Biochemist: Which surface of the target, a DUF2384 domain-containing protein from a Solirubrobacterales bacterium, does this minibinder cover?

Target: MTLTEVGQSETTFAGRLAAAALGSGVGLVDLERLLPVSERTLRRWLDGETNPRPRDRERALEVIVVLEELARVFKPEGAAIWLFAPNPAFDFAKPADLLTEGRYLEVIGAIEAMGEGVFV

Starting binder: GLSKKEQRLQKVKDVKRQIKGLQLTLIALNNGMIYVDEKKKQAMVAKIKRMIEEKKKELPRAKRKAGL

This is the structural model for those sequences.
């Protein structure tokens, strides 16, 4: 028997998503609003029961990176408030809306700006 | 698209939504929910308060144009 067949990437994905959600204070309800999948699908990803399809995986990784950055800059009680609040940096779109459009790097930039004391 | 009256009504809703978004961000800053230097935090708080006041001046004008 070899150990090379252990599904490391799926465990790493599930673990990373769970850790990012926990660290940022963003819950399952919030994740469902950010990702085009059902709460049941999200639970299966977190449990390691199913593999996200490539497009779903790409979108989820974008969200994970944003949640990790939120955890660096915001306390858990503040991250969801900011993520779902109309923001003048985005012409009063919500940062969450940009994430659903795949514009996660702009969201990262705005999070970093908040930590540096810049509010447009 | 929207009629001119519908556009004016949508503007009122947009201004209210924008004020709420600014107020939520201000609440997060004032309650210490963001890891930021205190001097930089106070500068952001001041800017957001000014933006809220300017938006609050927009609201009565938008309401009058919409017939509210």
């Amino acid at each position: 028997m070899t150990l090379t067949e252990v599904g490391q990437s799926e465990t790493t994905f599930a673990g990373r998503l769970a850790a990012a959600a926990l660290g940022s204070g963003v819950g399952l309800v919030d994740l469902e609003r950010l990702l085009p999948v059902s709460e049941r699908t999200l639970r299966r990803w977190l449990d390691g029961e199913t593999n996200p399809r490539p497009r779903d995986r790409e979108r989820a990784l974008e969200v994970i990176v944003v949640l990790e950055e939120l955890a660096r800059v915001f306390k858990p009680e503040g991250a969801a408030i900011w993520l779902f609040a109309p923001n003048p940096a985005f012409d009063f779109a919500k940062p969450a809306d940009l994430l659903t459009e795949g514009r996660y790097l702009e969201v990262i930039g705005a999070i970093e700006a908040m930590g540096e004391g810049v509010f447009v | 698209g929207l009629s001119k009256k519908e556009q004016r009504l949508q503007k009122v809703k947009d201004v209210k939504r924008q004020i709420k978004g600014l107020q939520l961000t201000l609440i997060a800053l004032n309650n210490g929910m963001i890891y930021v230097d205190e001097k930089k935090k106070q500068a952001m708080v001041a800017k957001i308060k000014r933006m809220i006041e300017e938006k609050k001046k927009e609201l009565p004008r938008a309401k009058r144009k919409a017939g509210l």

Structural biologist: A largely hydrophobic patch of helices and loops, including target F74, I81, P88, F92 and F119. The 68-residue binder covers it with two helices and their connecting loop; every residue numbered above 68 is the target's. All structures here are models, and the binding outcomes are predicted from them, not measured.

Biochemist: What does G21->E/K47->R do to the binder?

Structural biologist: It is predicted to bind far worse. G21 in helix 1 grazes target A85 and P86, while K47 in helix 2 hydrogen-bonds to the backbone of F119 and V120. Glutamate may fit poorly there, but the variant cannot be placed reliably, so the cause is uncertain.

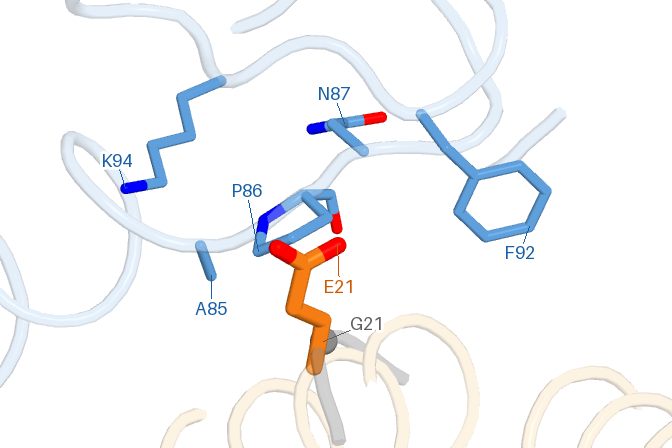
G21->E on the earlier pose near target A85 and P86, with the old residue gray, the new orange and the target blue. Throughout, dashed lines are the polar contacts of just the one model drawn; the description keeps to bonds found in a majority of the models.

Biochemist: And Q18->E/L22->E in helix 1?

Structural biologist: Predicted binding is far worse, with no dependable pose. Both original residues rest on target F92, and L22 also meets P88 and F119. Two negative charges probably suit those nonpolar rings badly.

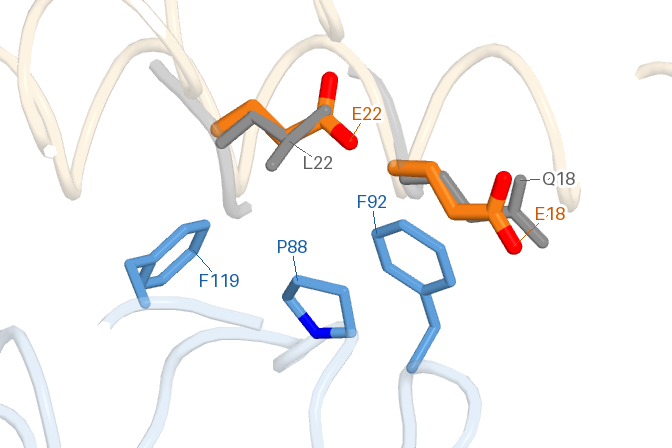
Q18->E/L22->E on the earlier pose, with target P88, F92 and F119.

Biochemist: How about Q18->I/Y35->M?

Structural biologist: This too is predicted to bind far worse, and its placement is uncertain. The binder's loop residue Y35 lies along target V73, F74 and K75, sharing a backbone hydrogen bond with V73. Losing its ring or altering Q18's fit against F92 could be responsible.

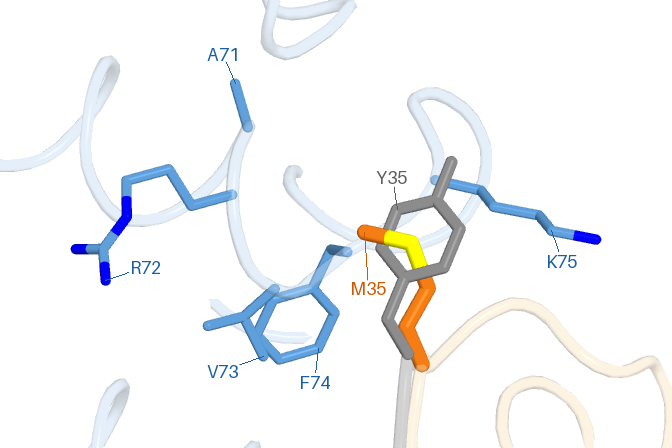
Y35->M beside target V73, F74 and K75.

Biochemist: What about G32->H, at the end of helix 1?

Structural biologist: It is predicted to bind better and becomes the best design so far. Histidine keeps a backbone hydrogen bond to target K75 and adds packing against E77 and G78, where glycine has no side chain to offer. Binder A28 gains F74 and I81, and L29 gains F74, apparently outweighing contacts lost by L22 and M33.

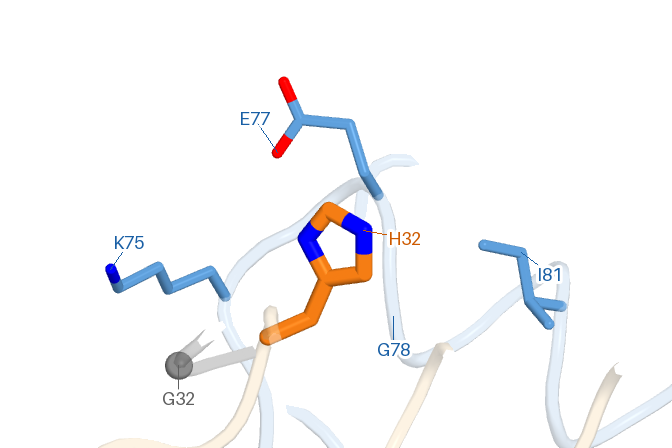
G32->H with target K75, E77, G78 and I81.

Biochemist: Building on that, L24->G/M44->E?

Structural biologist: The prediction is far worse binding. L24 covers target I81 and A85, whereas glycine only skims I81. In helix 2, M44 spans G117, V118 and F119, but glutamate retains just F119. Other contacts with F74 and F119 disappear too, suggesting a wider loss of hydrophobic packing.

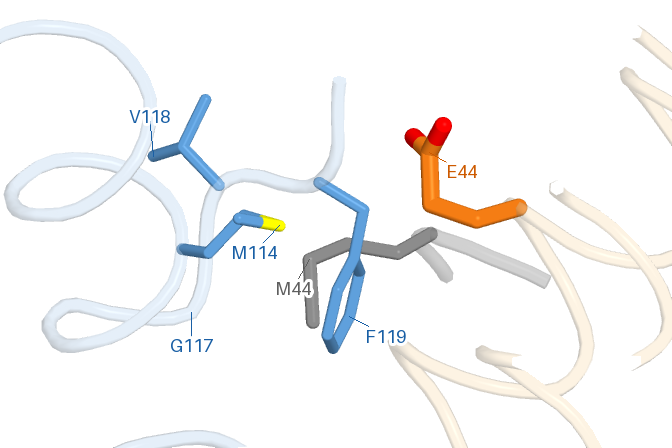
M44->E near target G117, V118 and F119.

Biochemist: What happens with L24->F/M33->E?

Structural biologist: It is predicted to bind far worse, without a trustworthy pose. Phenylalanine may be too bulky for L24's place against target I81 and A85, or glutamate may clash chemically with nonpolar F74 and M114, where binder M33 now sits.

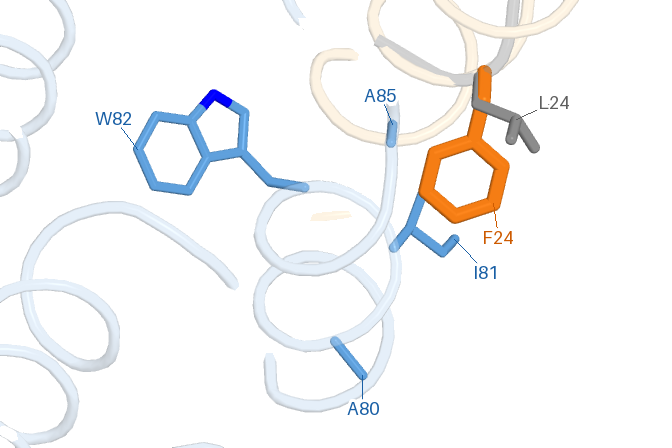
L24->F on the earlier pose, near target I81, W82 and A85.

Biochemist: And T25->I/N31->D in helix 1?

Structural biologist: Predicted binding is better, so both carry forward. Isoleucine keeps threonine's contact with target F119 and adds N87, while position 31 only brushes K75 either way. The larger, nonpolar I25 is the likelier contributor, though this pair cannot separate them.

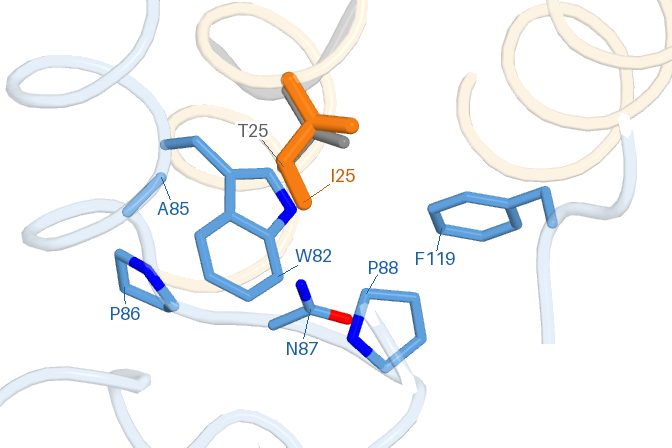
T25->I beside target N87, P88 and F119.

Biochemist: How does G21->D/K40->R fare?

Structural biologist: It is expected to bind far worse, and no convincing pose emerges. K40 in helix 2 lies against target E116 and G117. Arginine preserves its charge, so I suspect the aspartate beside A85 and P86.

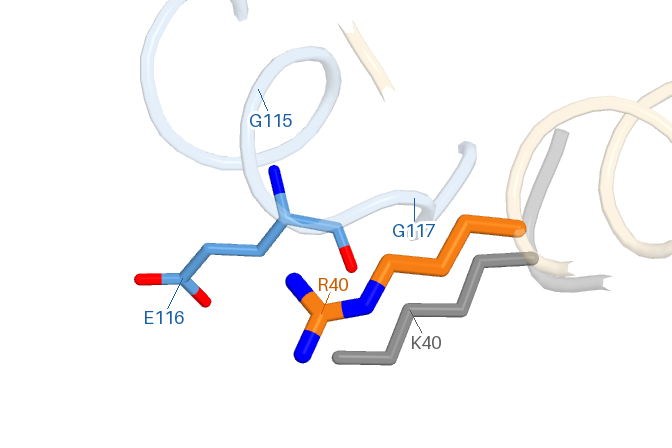
K40->R with target G115, E116 and G117.

Biochemist: What about R17->Y/H32->G?

Structural biologist: Predicted binding is about the same, so the best design so far stays. In helix 1, tyrosine keeps target P86 but loses arginine's hydrogen bond to the F92 backbone. Glycine gives up the K75 bond and G78 contact, while binder L29 gains M114. The contacts don't readily explain why the histidine now seems dispensable.

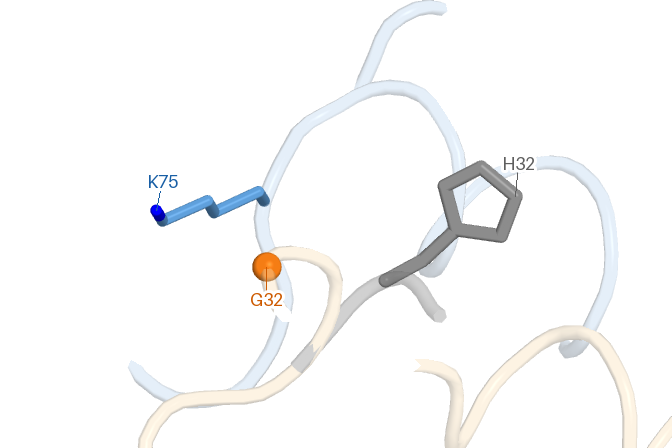
H32->G near target K75, with the old binder laid onto the new pose.

Biochemist: And I25->A alone?

Structural biologist: That is predicted to bind worse. Alanine still meets target F119 but no longer reaches N87, supporting the idea that isoleucine's bulk fills useful space.

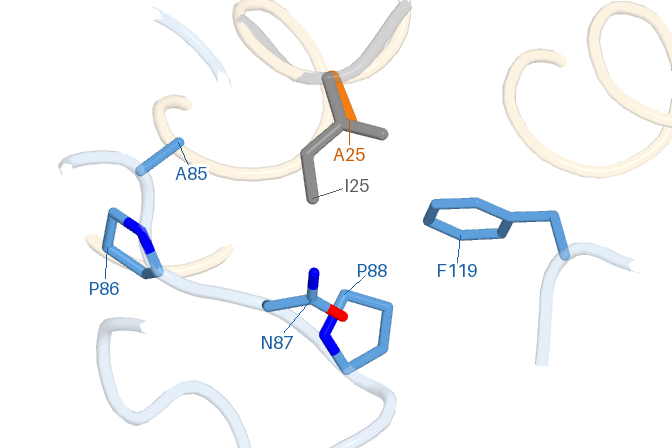
I25->A with target N87, P88 and F119.

Biochemist: What does R17->K do?

Structural biologist: It leaves predicted binding essentially unchanged and isn't kept. Lysine retains target P86 without the F92 hydrogen bond, again suggesting that bond contributes little.

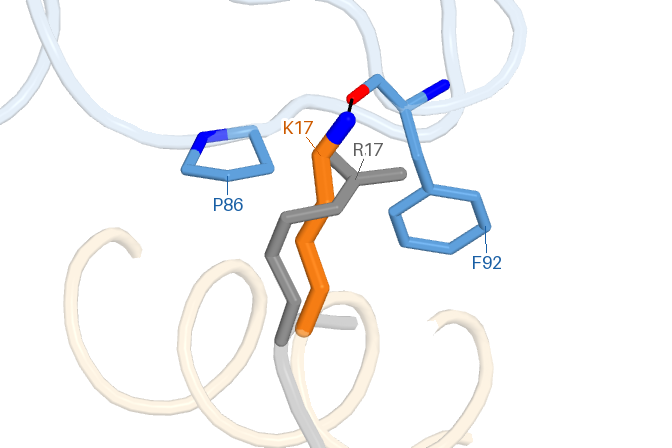
R17->K beside target P86 and F92.

Biochemist: And L9->K, earlier in helix 1?

Structural biologist: No real difference is predicted, so L9 stays. Neither side chain makes a persistent contact with the target.

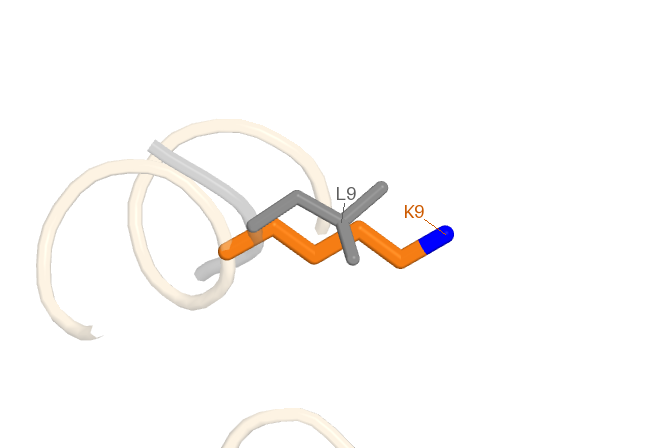
L9->K, with no target residue close enough to draw.

Biochemist: How about L29->V/Y35->N?

Structural biologist: This variant is predicted to bind better and becomes the best design so far. Valine loosens helix 1's contact with target F74. Y35 by now has no stable partner, whereas asparagine hydrogen-bonds to the R72 backbone. Binder M33 also gains packing with M114, and K47 a bond to V120. Either change could be behind the improvement.

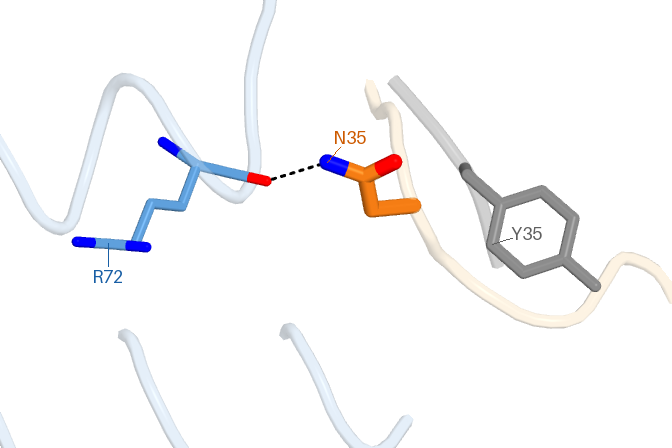
Y35->N beside target R72.

Biochemist: From there, G21->M/L22->V?

Structural biologist: Binding is predicted to be worse. Valine keeps L22's partners, target P88 and F92. Methionine presses against P86, while binder R17 loses P86 and F92, and L24 loses I81. Added bulk at 21 may nudge the helix away.

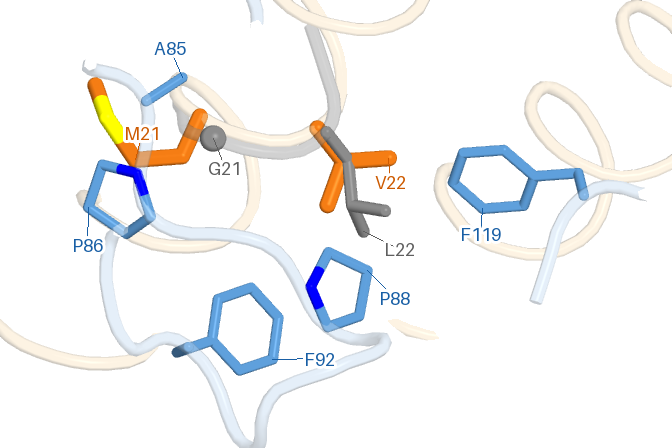
G21->M/L22->V with target P86, P88 and F92.

Biochemist: And R17->V/G21->E?

Structural biologist: It is predicted to bind far worse. Valine loses both of arginine's target partners. Glutamate reaches P86, but binder L24 leaves I81 and A85, and A28 leaves F74. Crowding and charge at 21 are plausible causes, though valine may contribute.

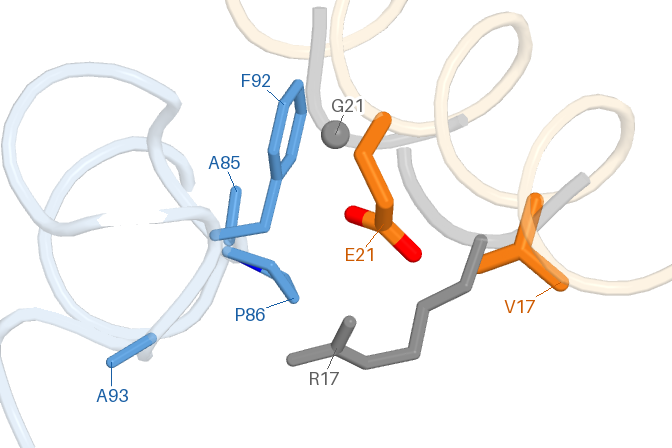
R17->V/G21->E near target A85, P86 and F92.

Biochemist: What about I48->V/M51->Q in helix 2?

Structural biologist: Predicted binding holds about level, and neither is kept. Valine loses target F119, while glutamine merely grazes P88, where methionine covers P88, F119 and V120. These contacts seem to matter less than they appear to.

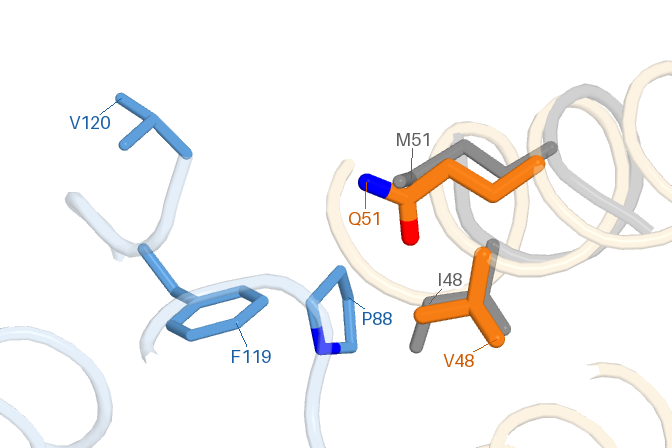
I48->V/M51->Q with target P88, F119 and V120.

Biochemist: And I34->L in the loop?

Structural biologist: It is predicted to bind about equally well, so I34 stays. Leucine keeps the backbone hydrogen bond to target V73 and packing along V73, F74 and K75. Both it and binder N35 lose R72, while M44 gains M114, so the R72 bond seems optional.

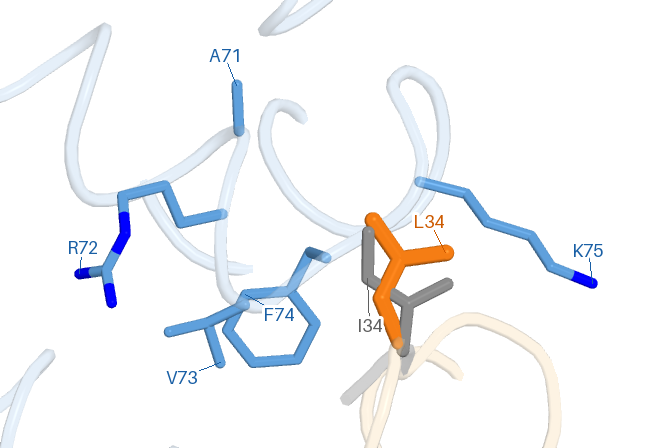
I34->L along target R72, V73, F74 and K75.

Biochemist: Which design is best overall?

Structural biologist: The one carrying T25->I/L29->V/N31->D/G32->H/Y35->N. It is predicted to bind far better than the start, with a confidently modeled interface.

Final binder: GLSKKEQRLQKVKDVKRQIKGLQLILIAVNDHMINVDEKKKQAMVAKIKRMIEEKKKELPRAKRKAGL

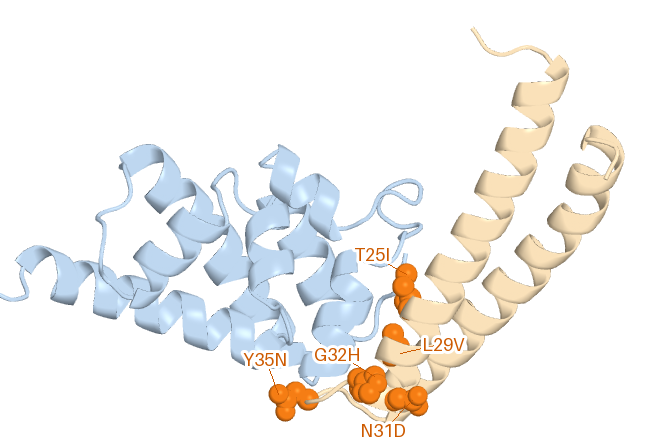
The final complex, with the target pale blue, the binder pale orange and side chains that differ from the start as orange spheres.

Biochemist: So what does this target want from a binder?

Structural biologist: The predictions favor close hydrophobic packing, edged by hydrogen bonds to the target's backbone. Helix 1 supplies aliphatic side chains: L22 on target P88 and F92, L24 and A28 around I81, and I25, better than alanine, on N87 and F119. Binder M33 covers F74 and M114, and M44 spans G117 through F119.

Position 34 accepts isoleucine or leucine beside target V73. Binder H32, N35 and K47 bond to the target's backbone, although histidine's advantage seems to depend on context. Positions 9, 48 and 51 tolerate the changes tried, and 17 accepts lysine or tyrosine.

The predictions also favor keeping glycine at 21 and avoiding acidic residues at 22, 33 and 44. Those warnings come from paired changes, so the blame on any single position remains an inference.